Researcher: The target is profilin, with this sequence: MAGWNAYIDNLMADGTCQDAAIVGYKDSPSVWAAVPGKTFVNITPAEVAVLVGKDRSSFFVNGLTLGGQKCSVIRDSLLQDGEFTMDLRTKSTGGAPTFNITVTMTAKTLVLLMGKEGVHGGMINKKCYEMASHLRRSQY

The starting nanobody, numbered sequentially along its chain, is: QVQLQESGGGLVQAGGSLRLSCAVSGIIASIITVYWYRQAPGKQRELVAIITDDGRTNYADSAKGRFTISRDNTKNTVYLQMDNLKPEDTAVYYCNAKFFTLRYWGQGTQVTVSS

Folding the sequences together gives this model.
């Protein structure tokens, strides 16, 4: 628990992101660490089941939620070896800005990262991918 | 909180040896890049040795052949073995870790080499 907060701190440190989380997806899914008071801290086991589930097509039509935030799925390679990434964008209401999200999968965790307004999805993807790679080298 | 704690400094005669330790805590995965720096009185802090997260090492010219950096992943500890010490090695030695984006510093350990 305490050791996972350092990962959130590092993901958030350069100021490009507004939210981050480390989520356990095996057995009893739960949020291991997240930015307090933001969106990803509220991710539910049902939302995790959608992310890691076998149905890889319905969420392109229906979207999904993360901590209750409605999102469109832009690209899904979450279960694909050598990739393990999924790119999403928040859905806007009333002309509000949208934000890019990447989810990555490791042996034991999902790493989620949401960019600030105007931050390119490619940057969020690269950053999230690099953290996941670090975790996989460390058997997580 | 990520913490680095140096130990193993002290007073030693020229030609002697010391082993410094840098214990890393507050992270789950301990395989990170660690640097040893030193700072003598009135001088700028200088790099001494590096061990990368994949285990590669690099040394400043002043340390080559005399100092060895190593890692014990089971103890989350990085070591600096210092042999054939010289008075000019007298300094406060600091470990520094780069973990992804952020750098963390220890508080330092004094090494004093008498002639």
């Amino acid at each position: 628990m305490a050791g996972w907060n350092a990962y959130i701190d590092n993901l958030m440190a350069d100021g490009t992101c507004q939210d981050a989380a480390i989520v356990g997806y095996k057995d009893s899914p739960s949020v291991w660490a997240a930015v307090p008071g933001k969106t990803f801290v509220n991710i539910t086991p049902a939302e995790v089941a959608v992310l890691v589930g076998k149905d890889r097509s319905s969420f392109f039509v229906n979207g999904l939620t993360l901590g209750g935030q409605k999102c469109s799925v832009i690209r899904d390679s979450l279960l694909q070896d050598g990739e393990f990434t999924m790119d999403l964008r928040t859905k806007s209401t009333g002309g509000a800005p949208t934000f890019n999200i990447t989810v990555t999968m490791t042996a034991k965790t999902l790493v989620l990262l949401m960019g600030k307004e105007g931050v390119h999805g490619g940057m969020i993807n690269k950053k999230c991918y690099e953290m996941a790679s670090h975790l996989r080298r460390s058997q997580y | 909180q990520v913490q680095l704690q140096e130990s193993g400094g002290g007073l030693v005669q020229a030609g002697g040896s010391l082993r410094l330790s840098c214990a890393v805590s507050g992270i789950i995965a301990s395989i990170i890049t660690v640097y040893w720096y030193r700072q003598a009185p009135g001088k700028q802090r200088e790099l001494v040795a590096i061990i990368t997260d994949d285990g590669r090492t690099n040394y400043a010219d002043s340390a080559k052949g005399r100092f060895t950096i190593s890692r014990d992943n089971t103890k989350n500890t990085v070591y600096l073995q210092m042999d054939n010490l010289k008075p000019e090695d007298t300094a406060v030695y600091y470990c520094n870790a780069k973990f992804f984006t952020l750098r963390y510093w220890g508080q330092g350990t004094q090494v004093t080499v008498s002639s």

Modeller: All structures and outcomes here are computed by a prediction model rather than measured, so real binding may differ.

Researcher: Describe the change in predicted affinity resulting from the nanobody mutation I28L.

Modeller: Predicted affinity falls. In CDR1, I28 nestles against profilin's G3, W4, Y7 and Y140, bridging the two ends of the target chain. Leucine keeps only Y140, and the binder's A29 loses its backbone hydrogen bond to target Y7. New packing elsewhere does not compensate. Branching close to the backbone may suit this spot, and the starting design stays.

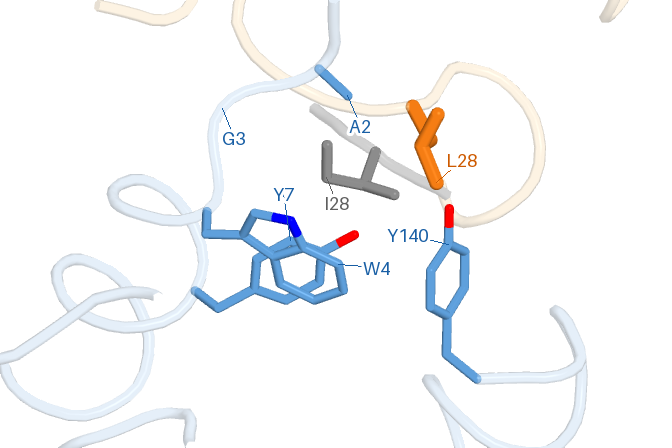
I28L beside profilin's G3, W4, Y7 and Y140, with the old side chain gray, the new one orange and target residues blue. Throughout, dashed lines are the polar contacts of just the one model drawn; the text counts only contacts that most of the models share.

Researcher: Does I27A/I28F/T101S sacrifice binding strength?

Modeller: Yes, predicted strength drops sharply, and the candidate has no reliable placement. The mutations shrink the lightly engaged I27, put a ring at the closely packed position 28, and alter T101, which hydrogen-bonds to profilin's N10 from CDR3. Crowding by the ring is plausible, but the effects cannot be separated.

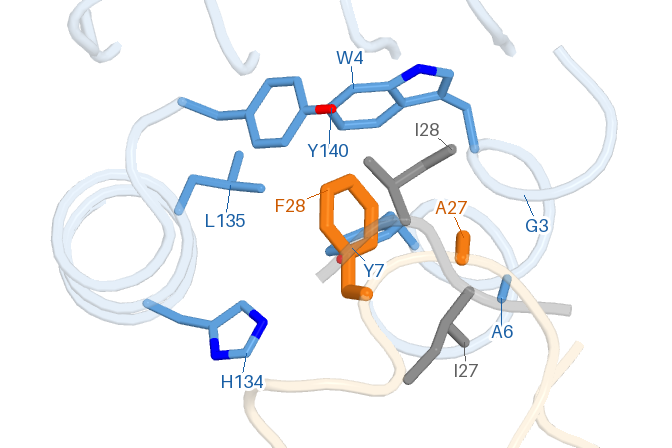
I28F and I27A laid onto the earlier design's pose, near profilin's G3, W4, A6, Y7 and Y140.

Researcher: Is the interaction likely to be reinforced by I28V/F99A/T101A?

Modeller: Yes, likely reinforced, making this the best design so far. V28, branched like isoleucine, retains profilin's G3, W4 and Y140 and makes a backbone hydrogen bond to Y7, while the binder's A29 loses its own. In CDR3, A99 keeps only target Y7 from phenylalanine's broad footprint, and A101 preserves the backbone bond to target N10. Binder residues I27 and I31 gain packing, so smaller side chains may let CDR1 settle closer, though no single mutation can be credited.

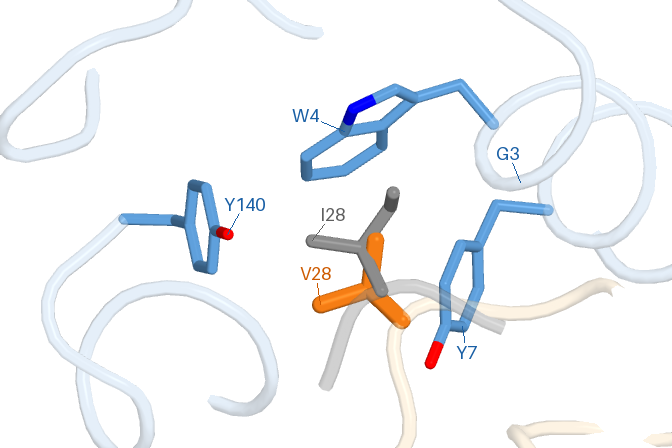
I28V with profilin's G3, W4, Y7 and Y140.

Researcher: Choose one label for adding Y104R: beneficial, detrimental, or neutral.

Modeller: Detrimental, severely so in the prediction. Y104 in CDR3 hydrogen-bonds to profilin's N10, and with arginine no dependable complex emerges. Arginine can also donate hydrogen bonds, but its flexible, charged chain is probably a poor substitute for a hydroxyl held on a rigid ring.

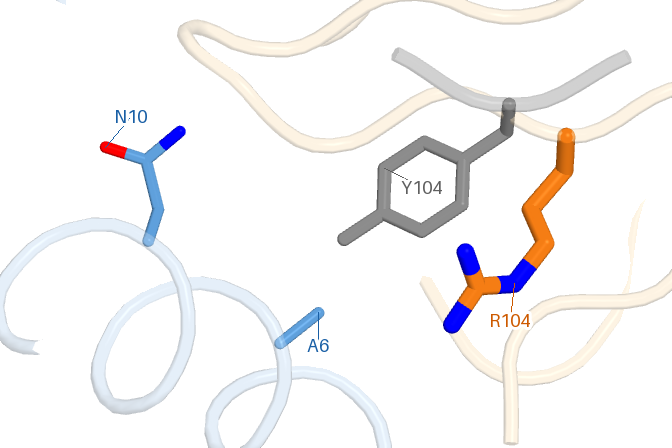
Y104R near profilin's A6 and N10.

Researcher: Pick the word for binding with G26N/S30T/L102H: stronger or weaker?

Modeller: Weaker, by a large predicted margin. In CDR1, position 26 still only grazes the target, while T30 loses serine's backbone bond to profilin's S138. In CDR3, L102 lies across target D9, N10 and A13; histidine adds a hydrogen bond to N10 but gives up D9. The binder's F100 also loses its backbone bond to target N10 and its packing against K127. One new polar contact apparently cannot offset all that.

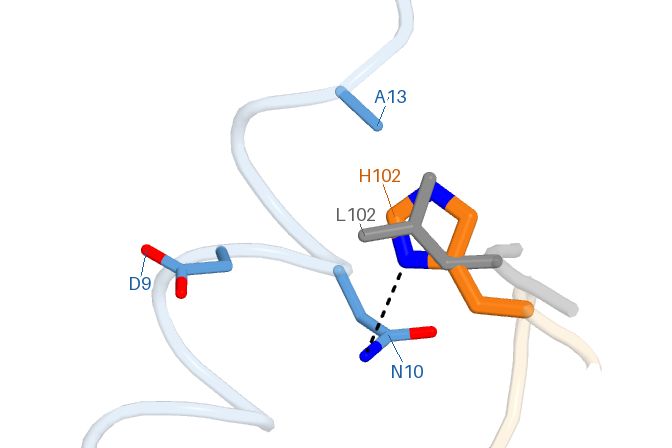
L102H beside profilin's D9, N10 and A13.

Researcher: True or false: with I27L/D54G/L102Q, the nanobody binds less well than the best design so far.

Modeller: True, it is predicted to bind far less well, and its position becomes uncertain. I27 had rested on profilin's A6 and Y7, whereas D54 in CDR2 had no lasting contact. Reshaping I27 or making L102 polar could spoil packing on the target's first helix, and glycine could loosen CDR2.

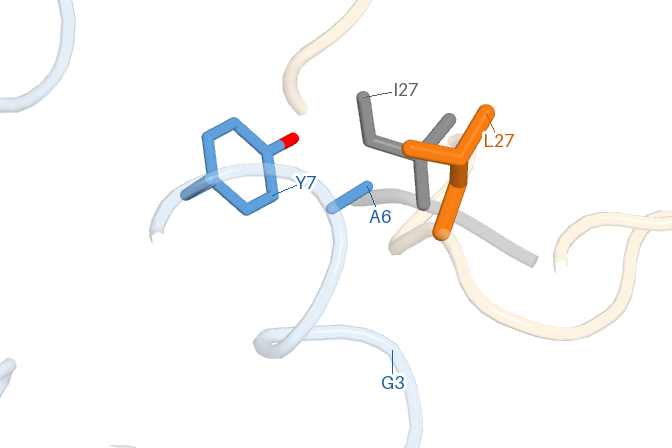
I27L near profilin's G3, A6 and Y7.

Researcher: How does predicted affinity change with S30P/I31P/D53Q?

Modeller: Predicted affinity rises, and all three mutations carry forward. In CDR2, D53's salt bridge to profilin's R137 gives way to a glutamine that leans on R137 and hydrogen-bonds to H134 and S138. The CDR1 prolines only brush the target, giving up S30's backbone bond to profilin's S138 and I31's packing on its Y7 and S138. They may instead help by stiffening the loop, but this candidate does not isolate that.

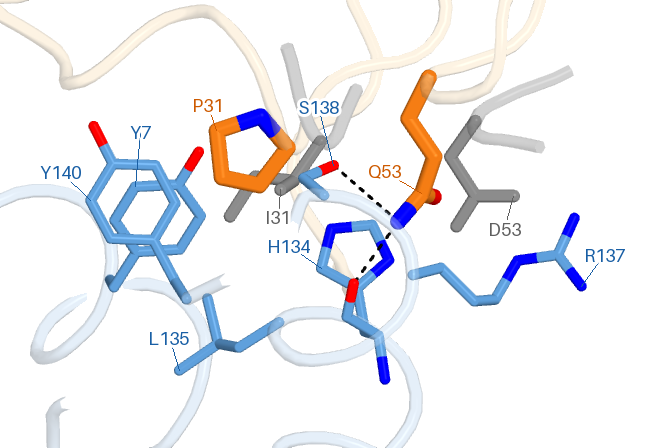
I31P and D53Q with profilin's Y7, H134, R137 and S138.

Researcher: Does F100Q/L102Y/Y104R cost binding strength?

Modeller: Yes, a great deal is expected to be lost, with no trustworthy bound arrangement. F100 had spanned two target helices, touching N10 on one and K127, E130 and M131 on the other. Glutamine lacks that broad nonpolar face, and tyrosine enlarges position 102. However, Y104R was already very damaging alone, so their share is unknown.

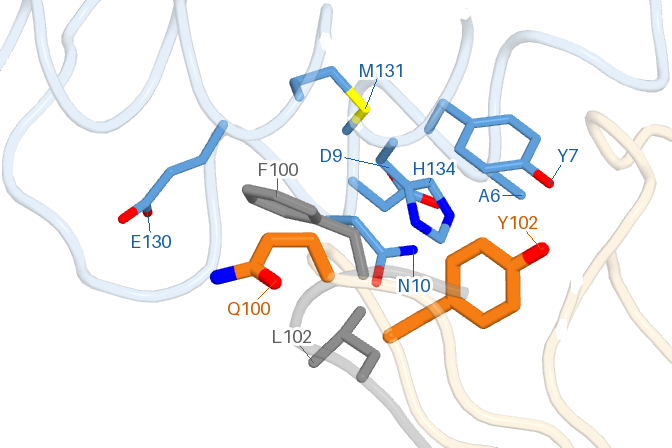
F100Q and L102Y laid onto the earlier design's pose, near profilin's D9, N10, E130 and M131.

Researcher: Is P30S/Q53D/A99F likely to reinforce the interaction?

Modeller: No, it is predicted to undermine it badly. S30 regains its backbone bond to profilin's S138, and F99 contacts target Y7, N10 and H134. But D53 holds no stable contact, binder I27 leaves target A6, and binder F100 loses its backbone bond to target N10. The bulky ring may displace its neighbours, though all three changes come together.

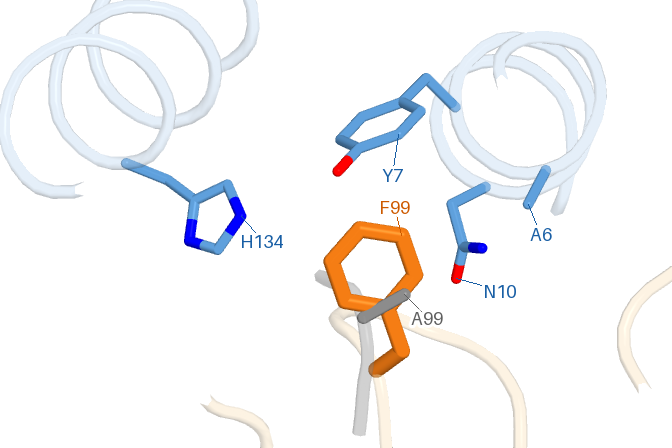
A99F among profilin's A6, Y7, N10 and H134.

Researcher: Is T33A beneficial, detrimental, or neutral?

Modeller: Beneficial in the prediction, so A33 joins the best design so far. Neither threonine nor alanine at this CDR1 position consistently touches profilin, so contacts do not explain the gain. An indirect effect on loop shape is possible.

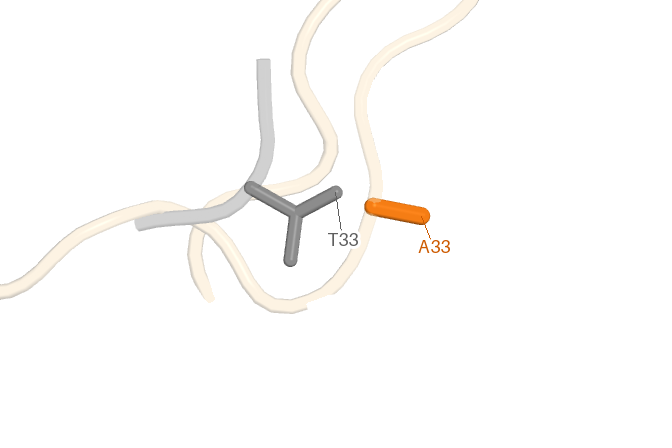
T33A, with no target residue close enough to be drawn.

Researcher: Stronger or weaker with V28I/A29L/A101G?

Modeller: Much weaker, as modelled, and the nanobody cannot be placed with confidence. V28 had fitted against profilin's G3, W4, Y7 and Y140, while the backbones of binder A29 and A101 bonded to target Y7 and N10, respectively. Extra bulk in CDR1 or glycine's flexibility in CDR3 might disturb these close approaches.

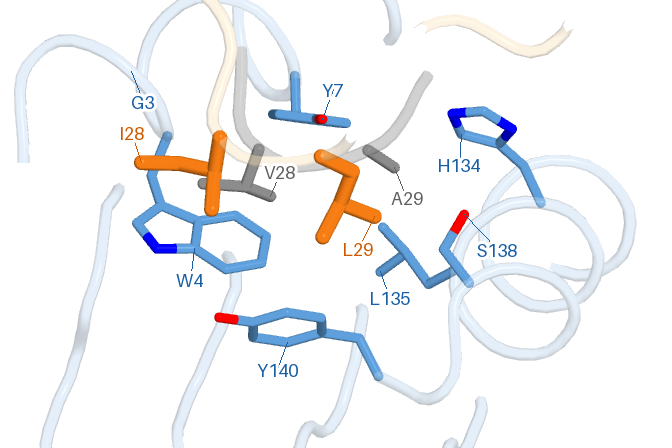
V28I and A29L near profilin's G3, W4, Y7 and Y140.

Researcher: True or false: Q53D alone binds less well than the best design so far.

Modeller: False; predicted binding is about as good, and Q53 stays. Aspartate keeps a hydrogen bond to profilin's H134 and trades glutamine's other contacts for a salt bridge with R137. Either seems to suit this polar patch, which suggests that the earlier gain and loss involving position 53 owed more to the accompanying mutations.

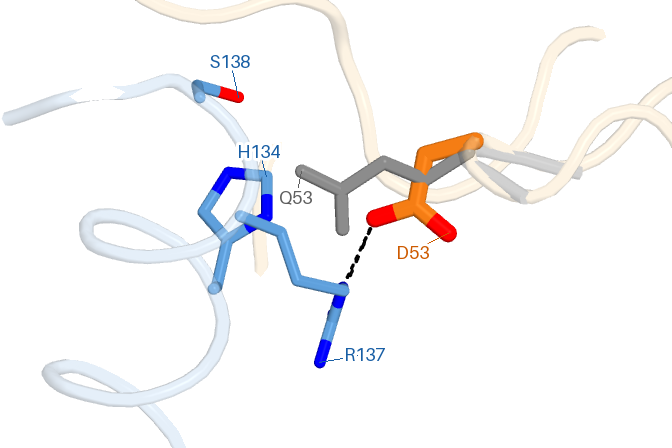
Q53D beside profilin's H134, R137 and S138.

Researcher: Describe what I27L/A29Q/P31T does to predicted affinity.

Modeller: Predicted affinity falls. T31 engages much more than proline did, hydrogen-bonding to profilin's Y7 and H134 and packing against Y7, L135, S138 and Y140. Yet L27 only skims the target, Q29 loses the backbone bond to target Y7, and binder I32 leaves target H134. The binder's Q53 also sheds some hydrogen bonds. Gains at one position seem to come at the others' expense.

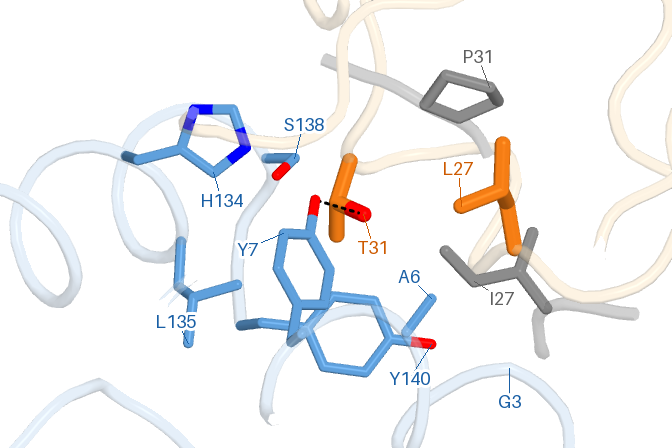
P31T and I27L, with the old binder laid onto the new pose, near profilin's A6, Y7, H134 and S138.

Researcher: Does I27V/P31T/L102R sacrifice strength?

Modeller: Yes, the computed loss is large, and no convincing pose remains. Valine shortens the side chain that reached profilin's A6 and Y7, and threonine removes proline's constraint. Arginine at 102 might seem a partner for target D9, but leucine's compact packing there may matter more. The cause is not isolated.

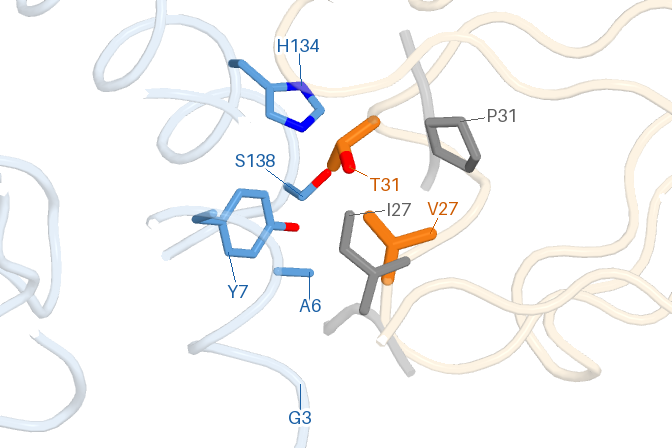
P31T and I27V laid onto the earlier design's pose, near profilin's A6, Y7, H134 and S138.

Researcher: Is the interaction likely to be reinforced by I27F/P30T/A101L?

Modeller: No, it is likely left about as is, so these are not kept. F27 retains profilin's A6 and Y7 and reaches H134, T30 gains a backbone bond to target S138, and L101 adds packing on target N10 and D14 while keeping its backbone bond. There appears to be room for this combination, but the added contacts bring no clear advantage.

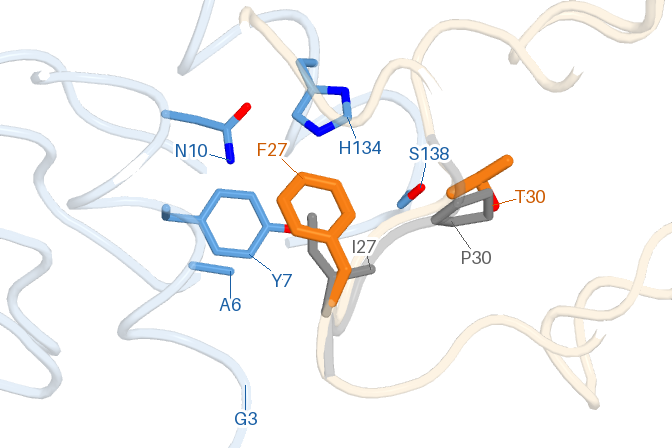
I27F and P30T with profilin's A6, Y7, H134 and S138.

Researcher: Choose a label for G26H: beneficial, detrimental, or neutral.

Modeller: Neutral, by prediction, and glycine stays. Both residues merely graze profilin's G3 and A6. This CDR1 position seems to lie at the rim, where a larger side chain finds little to grip.

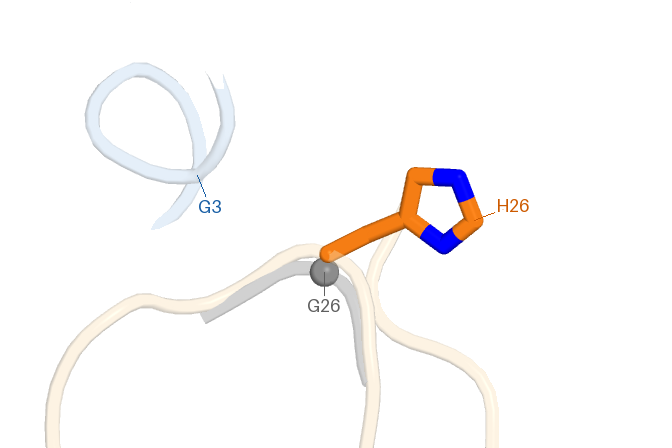
G26H near profilin's G3.

Researcher: Is binding stronger or weaker with G26P/A101S/L102T?

Modeller: Far weaker in the prediction, with no well-defined complex. Binder residues A101 and L102 had both used their backbones to bond to profilin's N10. Small polar replacements may unsettle that stretch, and threonine offers less nonpolar surface to target D9 and A13. Proline could separately distort the start of CDR1.

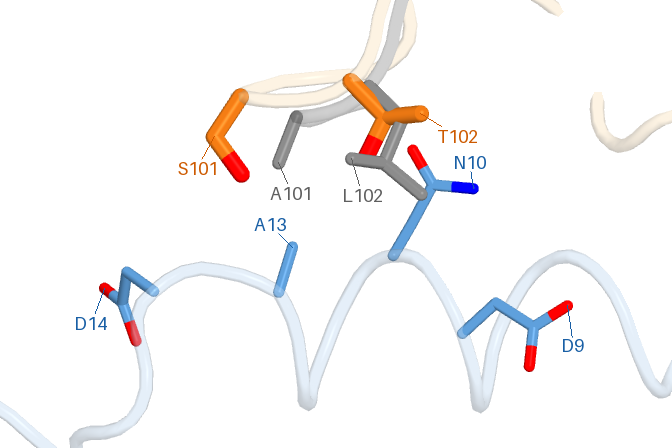
L102T and A101S laid onto the earlier design's pose, beside profilin's D9, N10, A13 and D14.

Researcher: True or false: with L102F, the nanobody no longer matches the best design so far.

Modeller: True, it is expected to bind less well. Phenylalanine keeps leucine's packing on profilin's D9, N10 and A13 and the backbone bond to N10, and binder A101 even gains some packing. The contacts do not explain the decline; perhaps a flat ring fits this helix surface less comfortably.

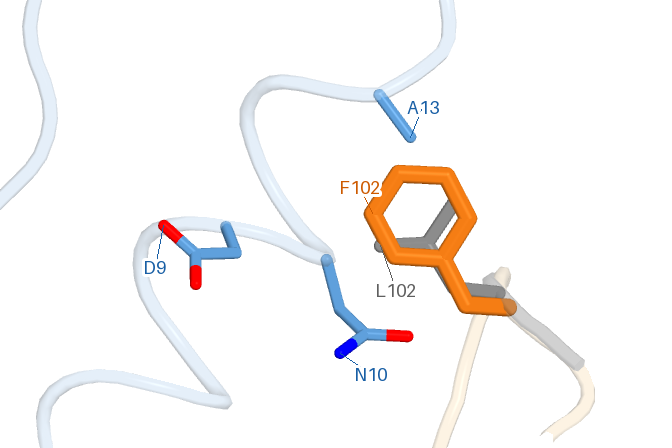
L102F against profilin's D9, N10 and A13.

Researcher: Which design is best overall?

Modeller: The one carrying I28V/S30P/I31P/T33A/D53Q/F99A/T101A. It is predicted to bind far better than the start, with a confidently modelled interface.

Its sequence is: QVQLQESGGGLVQAGGSLRLSCAVSGIVAPPIAVYWYRQAPGKQRELVAIITQDGRTNYADSAKGRFTISRDNTKNTVYLQMDNLKPEDTAVYYCNAKAFALRYWGQGTQVTVSS

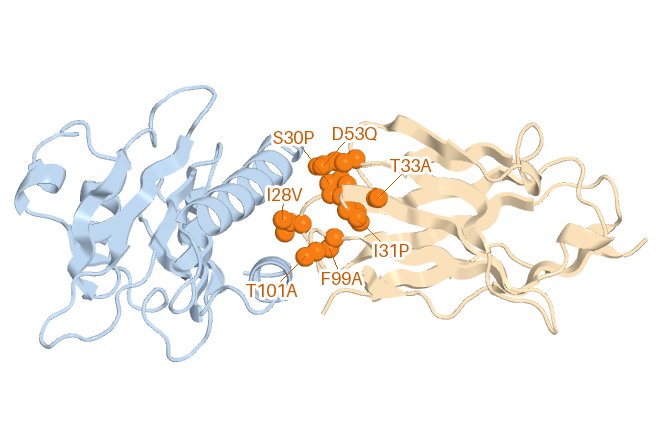
The final complex, with profilin pale blue, the nanobody pale orange and side chains that differ from the start as orange spheres.

Researcher: What does profilin want from a binder?

Modeller: The predictions favor a binder spanning its first and last helices. CDR3 surrounds target N10 with hydrogen bonds from Y104 and the backbones of F100, A101 and L102. Keep tyrosine at 104 and leucine at 102, where even another hydrophobic residue fares worse. F100's ring bridges the helices, although its contribution is never isolated.

In CDR1, the favored design has hydrophobic I27 on target A6 and Y7, compact, beta-branched V28 against target G3, W4, Y7 and Y140, A29's backbone bonded to target Y7, and I32 on target H134. In CDR2, either glutamine or aspartate at 53 serves the patch around target H134 and R137. Alanine is favored at 33, while prolines at 30 and 31 and alanines at 99 and 101 have support only in combination.

The predictions argue against leucine at 28, arginine at 104 and combinations that make 102 polar or charged. They also discourage adding contacts at the cost of the existing backbone bonds to profilin's Y7 and N10.